Engineer: The target is a GyrI-like domain-containing protein from Sporosarcina, possibly just one domain of it. Its site spans helices, strands and loops, mixing hydrophobic and charged side chains.

The target sequence is: MEPIQLREMEKIRVIGFTVTDSLRNIIEKGFVRDMHNTIKDRMSELESRTGNGVYLIQIYPTDEAFTPDLPYENIVGVGVSNDQHIPEGMMEYTIPAGRYAHFLHQGPESNIHQTYDGITEWLRNQYCDPSREIDIEYWDDRYKGESEDSEIDLYVPLRK

The starting minibinder, 87 residues long, is: MTPLDQAKALFQDAREAYREAGIETAEEMREMIERFEEVQAEASELLDEAAPEPFNPSGYLSIFQGIANGIQALEDRLEELEEEERR

The two are predicted to dock like this:
Amino acid sequence: MEPIQLREMEKIRVIGFTVTDSLRNIIEKGFVRDMHNTIKDRMSELESRTGNGVYLIQIYPTDEAFTPDLPYENIVGVGVSNDQHIPEGMMEYTIPAGRYAHFLHQGPESNIHQTYDGITEWLRNQYCDPSREIDIEYWDDRYKGESEDSEIDLYVPLRK
Amino acid sequence: MTPLDQAKALFQDAREAYREAGIETAEEMREMIERFEEVQAEASELLDEAAPEPFNPSGYLSIFQGIANGIQALEDRLEELEEEERR
């Protein structure tokens, strides 16, 4: 799999919700799904949005082998301009400026692991080490669930 | 076949069964929802078998979100069928 673009990105201010928990608990409790639904319901509170899509940001611990029981951070939010006030109960996170590889997941959401496998192989070919601290997904009106026409943007940081 | 590939196969088999079933009644829909819930439980057991390397949390997250979204869609349709049957 090849990225559709390698790009220099400015920092992106994101306002939304976060959870730090294991993958097992996140799945069992539906935390990411609930945060996604909540941000969609409250999107009108963010008048200075830079787009209509939702970011999912996954931040990985770097000191330990990842397991289903190791806590990691998931952030679900919307990109905003610097003048956006943070509504009650929301938080902010800034996606670091830097170089990113932009991949497109095409097809059913349940197939996204195949796209991530392709990203892993591409990073291994570029750097011999596919590890990274963060994965970024951008979900907008191109997302169509399990449709073959569904699209999700994926961004992974490039090494210097 | 990895546990993640098995979980995906279970989900896709249930979706195909739904597409072929031609569900017309609330009772048929309840049976399909039970099938999806069984897929969810079996996929949860497969997570316990997950290999540690390379572990792909986004892949698991997306499979389970897909199953949960599928169940919700079927439940929404069930409400419509129940309303129709009360008329």

Analyst: None of these binders has been made or assayed, so every structure and outcome here is a prediction.

Engineer: The first mutant pairs D48N in helix 2 with I63F in helix 3. Binder Asp48 forms a salt bridge with target Arg24, and Ile63 rests against target Ser110. What happens?

Analyst: It outperforms the start in silico and becomes the parent sequence. The pose shifts, with Asn48 hydrogen bonding to Arg24, Phe63 meeting target His113, and binder Lys8 gaining a salt bridge to target Asp117. Ring-to-ring packing may help, but neither mutation can be credited alone.

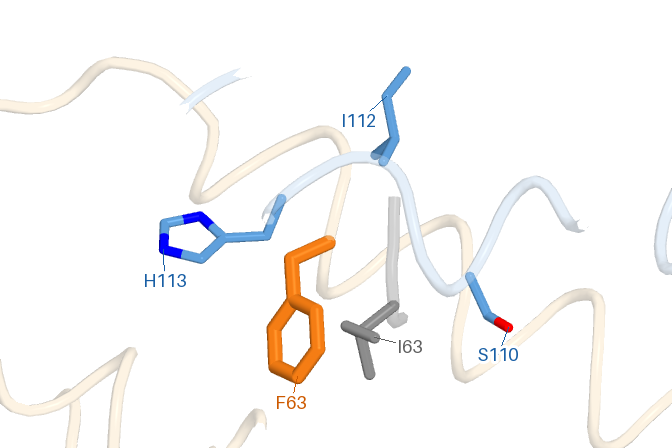
I63F near target Ser110, Ile112 and His113, with the old side chain gray, the new one orange and target residues blue. These views use one predicted model apiece and draw its polar contacts as dashes; the text counts only contacts that most of the models share.

Engineer: What about K8N with S58I? Lys8 in helix 1 contacts target His113 and Asp117, while the binder's loop residue Ser58 now hydrogen bonds to target Arg132 and Asp135.

Analyst: The pair is computed to be unfavorable, so the parent sequence stays. Asn8 keeps His113 and bonds to target Asn111, and Ile58 lies against target Gln58, Tyr116 and Glu137. Losing the salt bridge and serine's hydrogen bonds probably outweighs those gains.

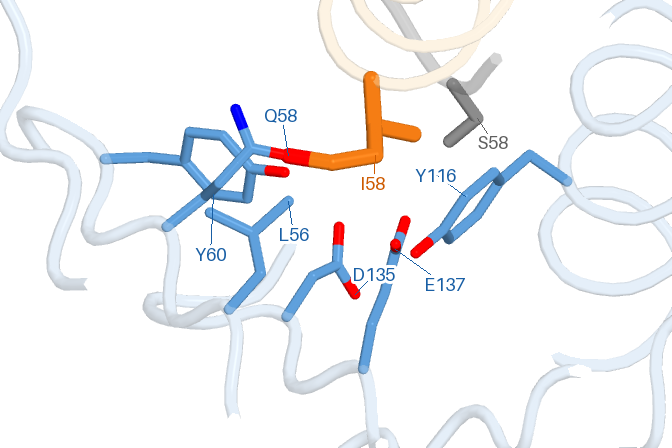
S58I among target Gln58, Tyr116, Asp135 and Glu137, with the old binder laid onto the new pose.

Engineer: Pro57, in the same loop, sits against target Tyr60 and Phe66. How does P57I fare?

Analyst: It underperforms by a wide margin in silico. Isoleucine touches the same rings, but the binder moves and loses hydrogen bonds to target Glu137 and Arg33. Proline's restricted backbone may hold the loop in shape.

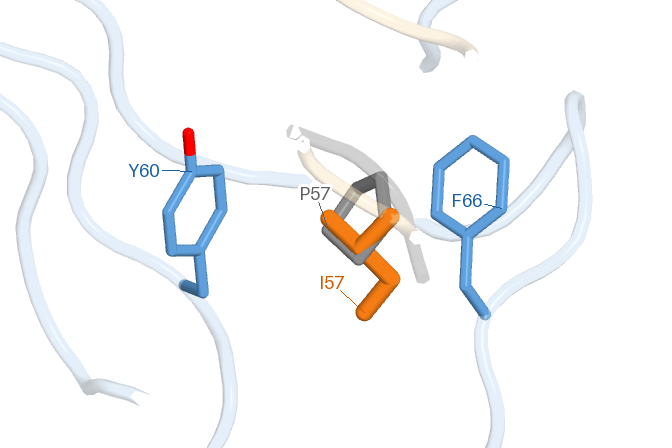
P57I beside target Tyr60 and Phe66.

Engineer: In helix 3, Phe63 touches target His113 and Phe64 touches target Ile27. What do F63P and F64W do together?

Analyst: They are computed to be unfavorable. Pro63 still meets His113, and Trp64 reaches target Arg24 as well as Ile27, but the pose shifts and helix 1 loses contacts. Proline may strain helix 3, though the bulkier tryptophan could also be responsible.

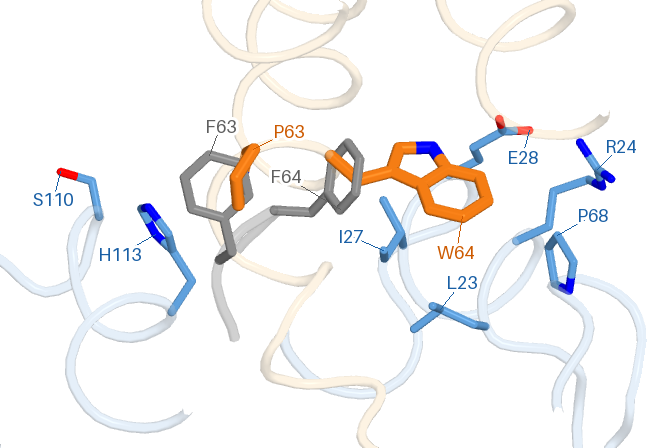
F63P and F64W with target Arg24, Ile27 and His113.

Engineer: Gly66 in helix 3 only grazes target Glu109, Ser110 and Glu146. What comes of G66S?

Analyst: This mutation is computed to be favorable and joins the parent sequence. Ser66 settles against Glu109, while binder Arg15 trades target Pro108 and Asn111 for Glu146. A small side chain plausibly fills a gap, and serine generally suits a helix better than glycine.

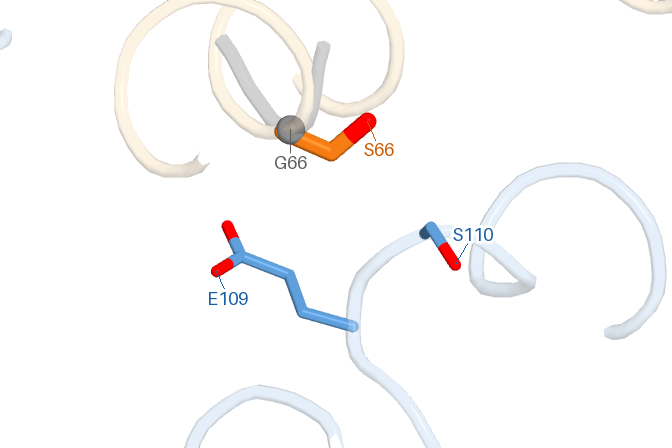
G66S next to target Glu109 and Ser110.

Engineer: One helical turn along, Gly70 has no consistent contact with the target. And G70F?

Analyst: The mutant outperforms the parent sequence in silico, so Phe70 is carried forward. Its ring lies against target Glu146, and binder Arg15 leaves that glutamate to hydrogen bond with target Ser110 and Asn111. The ring likely extends the interface over surface that glycine cannot reach.

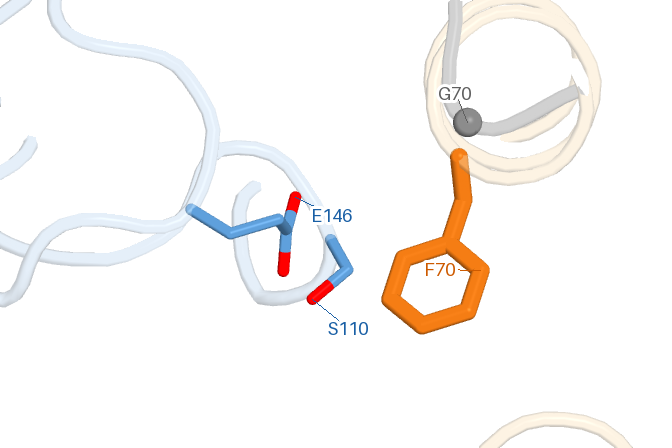
G70F with target Ser110 and Glu146.

Engineer: Back at binder Phe64, which leans on target Ile27, what does F64L do?

Analyst: It is computed to be strongly unfavorable. Leu64 contacts target Leu23 and Pro68 instead, in a shifted pose. Hydrophobicity alone seems insufficient, and phenylalanine's particular shape may set how helix 3 sits.

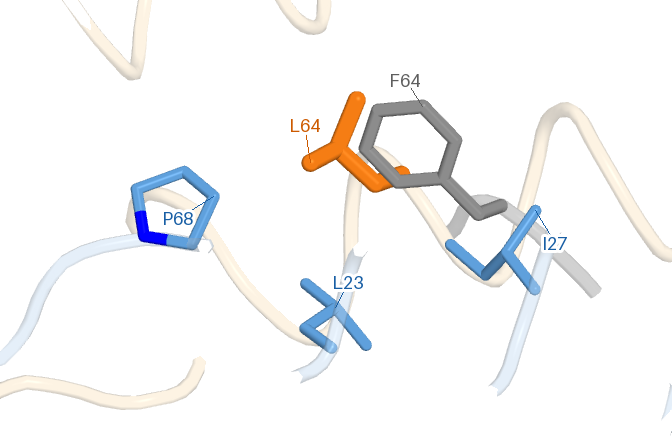
F64L among target Leu23, Ile27 and Pro68.

Engineer: Take L61V with S62R, both in helix 3. Leu61 touches target Ile26, Val32 and Gln58. Ser62 touches target Ile112 and Tyr116 and hydrogen bonds to Glu137.

Analyst: In silico, this mutant underperforms badly. Val61 meets target Leu23 and Tyr72 instead, and Arg62 forms salt bridges with target Glu109 and Glu137. Binder Phe55 loses target Thr67 and Pro68. Disturbed packing may cost more than the charge pairs return, but this mutant cannot assign the blame.

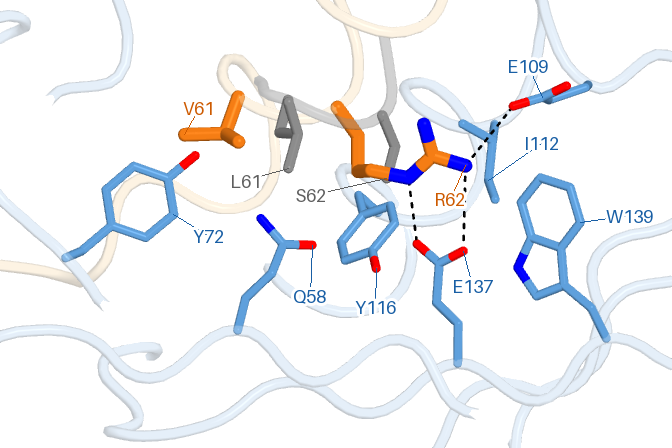
L61V and S62R with target Gln58, Tyr72, Glu109 and Glu137.

Engineer: How about F11Y with N56D? Phe11 in helix 1 contacts target Ser110, and loop residue Asn56 just brushes target Thr120, Pro130, Ser131 and Arg132.

Analyst: The combination is computed to be unfavorable. Tyr11 hydrogen bonds to the Ser110 backbone and touches target His113, Asp56 stays on the fringe, and binder Tyr60 loses target Leu23. These contacts offer no clear explanation.

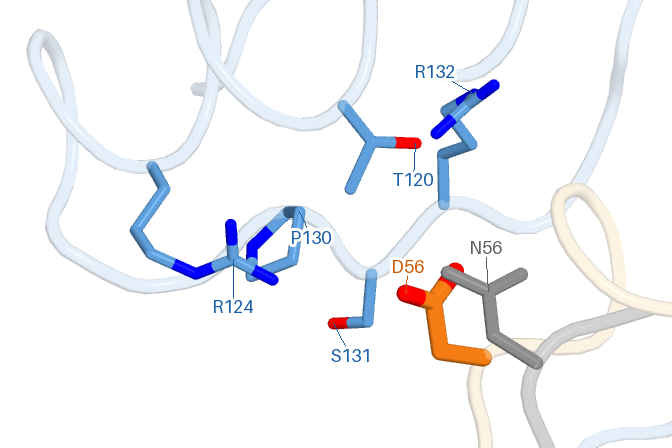
N56D near target Thr120, Pro130 and Arg132.

Engineer: Binder Phe70 rests on target Glu146. What is the result of F70W?

Analyst: It underperforms the parent sequence heavily in silico. Trp70 keeps Glu146 and adds target Ser110, but binder Arg15 loses its hold on that serine, and binder Leu47 loses target Leu23. The larger ring may crowd out Arg15.

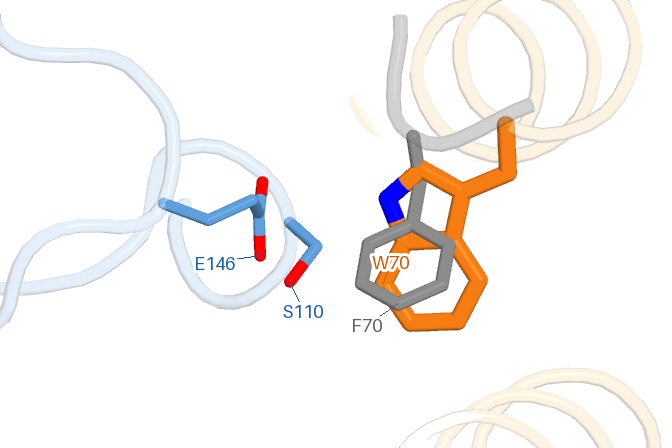
F70W beside target Ser110 and Glu146.

Engineer: Suppose K8Q accompanies S62R. Binder Lys8 engages target His113 and Asp117, and Ser62 engages target Ile112, Tyr116 and Glu137.

Analyst: That pairing is computed to be unfavorable. Gln8 bonds to target Ser110 but gives up the Asp117 salt bridge. Arg62 pairs with Glu137 and reaches target Trp139. The binder shifts and its Arg15 loses hydrogen bonds, which may contribute to the cost.

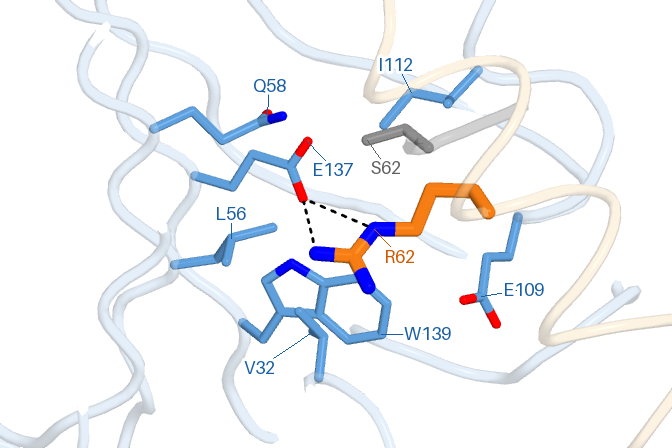
S62R among target Glu109, Ile112, Glu137 and Trp139.

Engineer: Gln65 in helix 3 lies against target Val32. What does Q65L give?

Analyst: It comes out about level in silico, and the parent sequence keeps glutamine. Leu65 touches target Arg33 instead, with no other contact changes, which suggests a fairly tolerant position.

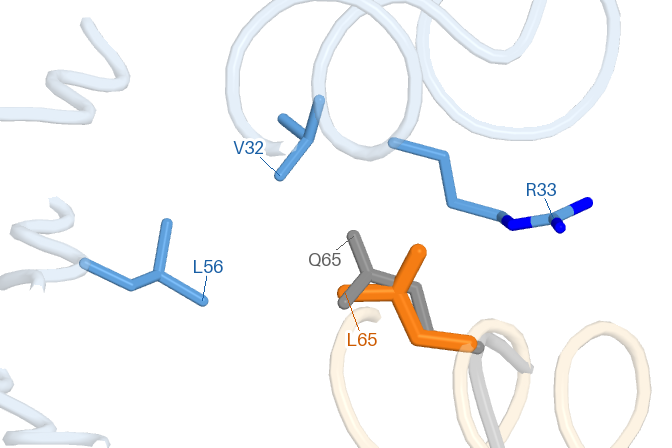
Q65L near target Val32 and Arg33.

Engineer: And S62R alone, replacing the serine that contacts target Ile112, Tyr116 and Glu137?

Analyst: By itself it is computed to be highly unfavorable. Arg62 makes salt bridges to target Glu109 and Glu137, yet the pose shifts and binder Leu47 and Pro54 lose contacts. Arginine is probably too long for this spot despite its matching charge. It could account for the earlier losses in mutants containing it.

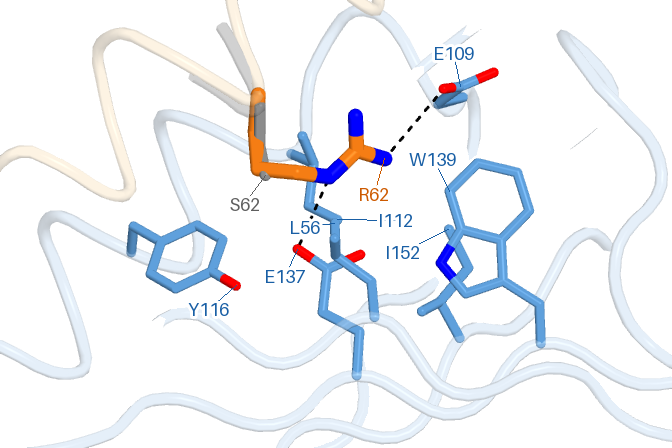
S62R with target Glu109, Ile112, Tyr116 and Glu137.

Engineer: The binder's loop residue Phe55 nestles among target Leu23, Phe66, Thr67 and Pro68, with a backbone hydrogen bond to Phe66. What follows from F55D?

Analyst: The mutant underperforms in silico. In the altered pose, Asp55 has none of those contacts and sits near target Asp129. Lost hydrophobic packing and repulsion between the two acids are the likely causes.

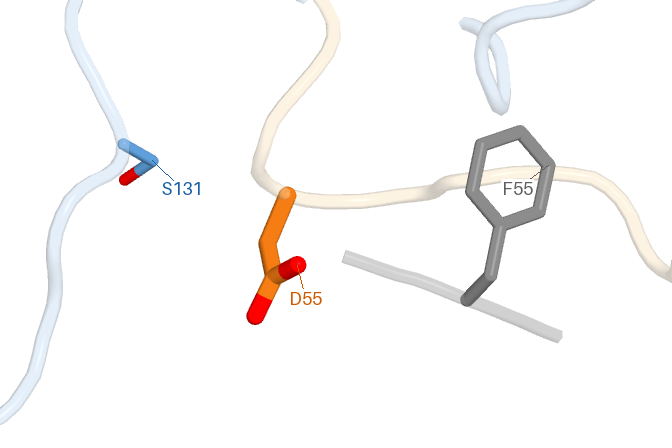
F55D near target Ser131, with the old binder laid onto the new pose.

Engineer: Consider L61Q with S66N. Binder Leu61 contacts target Ile26, Val32 and Gln58, and Ser66 contacts target Glu109.

Analyst: Together they are computed to be very unfavorable. Gln61 hydrogen bonds to target Tyr72 and Asn74, and Asn66 to target Glu146, but the binder moves and its Lys8 salt bridge breaks. The new polar bonds may not repay the loss of leucine's packing, although either mutation could be at fault.

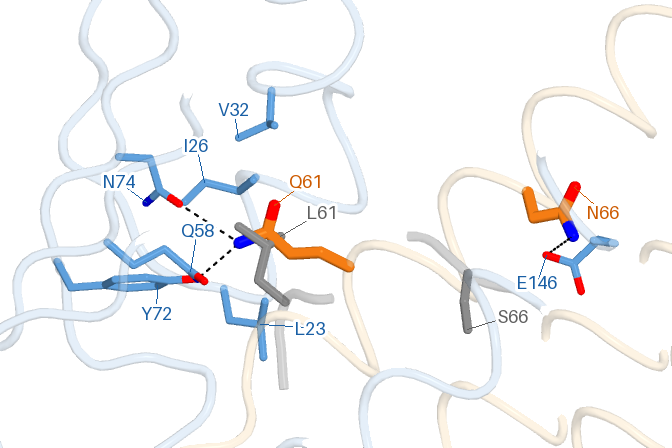
L61Q and S66N with target Ile26, Val32, Tyr72, Asn74 and Glu146.

Engineer: What if P57I and S62R are combined? Binder Pro57 touches target Tyr60 and Phe66, and Ser62 touches target Ile112, Tyr116 and Glu137.

Analyst: This mutant greatly underperforms in silico, as each mutation does alone. Ile57 retains only Phe66, Arg62 again pairs with target Glu109 and Glu137, and binder Phe55 loses its packing against Phe66 as the pose shifts. Neither change appears to compensate for the other.

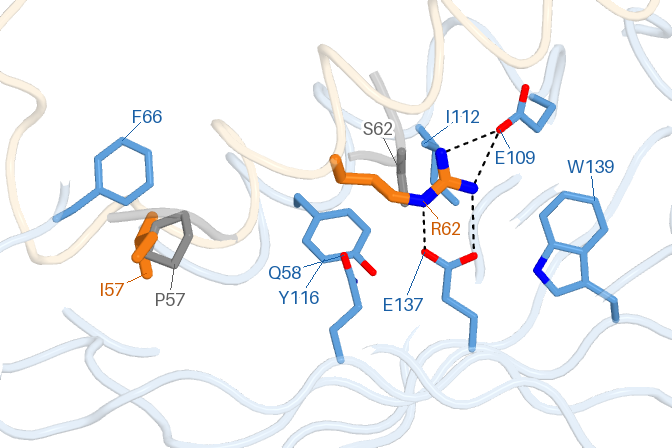
P57I and S62R with target Phe66, Glu109, Tyr116 and Glu137.

Engineer: Binder Ser58 hydrogen bonds to target Arg132 and Asp135. How does S58Q compare?

Analyst: It is computed to be unfavorable. The glutamine lies against target Tyr60 and Tyr116 and makes neither bond. Since isoleucine also loses them, the position seems to need a side chain that is both short and polar.

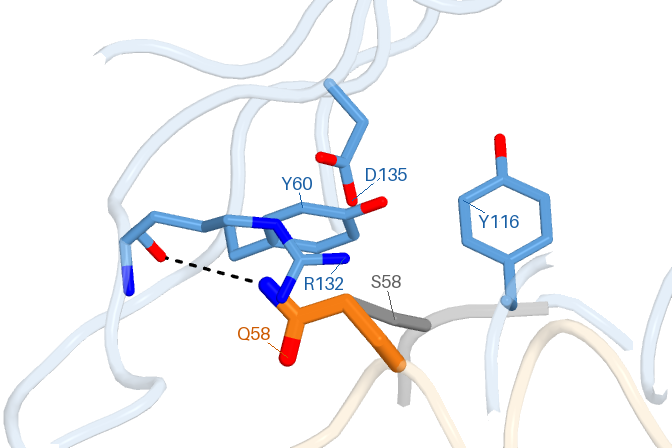
S58Q among target Tyr60, Tyr116, Arg132 and Asp135.

Engineer: Binder Ser66 sits against target Glu109. What about S66R?

Analyst: The mutant underperforms sharply in silico. Arg66 forms a salt bridge with target Glu146 instead, the pose shifts, and binder Lys8, Phe11 and Arg15 lose contacts. A long side chain here probably pushes helix 1 out of position.

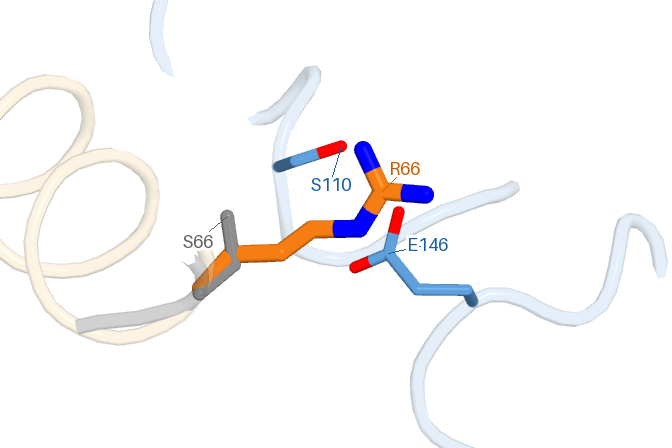
S66R near target Ser110 and Glu146, with the old binder laid onto the new pose.

Engineer: Which design is best overall?

Analyst: The one carrying D48N, I63F, G66S and G70F. It far outperforms the start in silico, and its interface is predicted with confidence.

Its sequence is: MTPLDQAKALFQDAREAYREAGIETAEEMREMIERFEEVQAEASELLNEAAPEPFNPSGYLSFFQSIANFIQALEDRLEELEEEERR

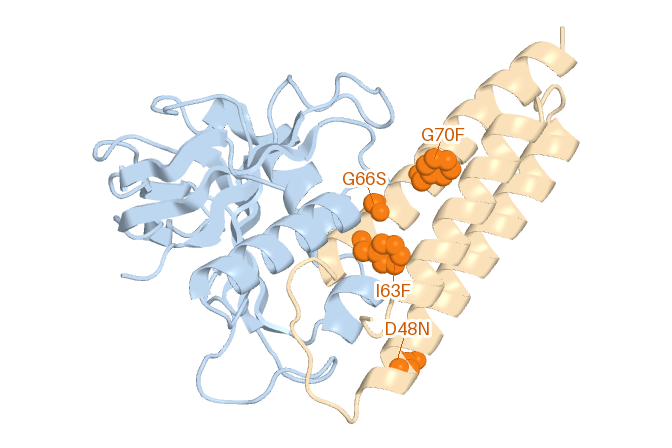
The final complex, with the target pale blue, the binder pale orange and side chains that differ from the start as orange spheres.

Engineer: So what does this target want from a binder?

Analyst: The predictions favor a hydrophobic core built from the binder's loop and helix 3. Phe55 and a rigid Pro57 lie against target Phe66 and its neighbors, Leu61 against target Ile26 and Val32, and Phe64 against target Ile27. They also favor phenylalanine at binder position 70, over both glycine and tryptophan. Phe63 and Asn48 are supported only as a pair, and Leu61 and the Lys8 salt bridge only through double mutants.

Between those anchors, small polar side chains do best, with serines at binder positions 58, 62 and 66 facing target Asp135, Glu137 and Glu109 respectively. Position 65 accepts glutamine or leucine. The predictions argue against arginine at 62 or 66, longer residues at 58, aspartate at 55, isoleucine at 57 and leucine at 64. At this site, a new salt bridge is not expected to strengthen binding if it displaces the surrounding packing.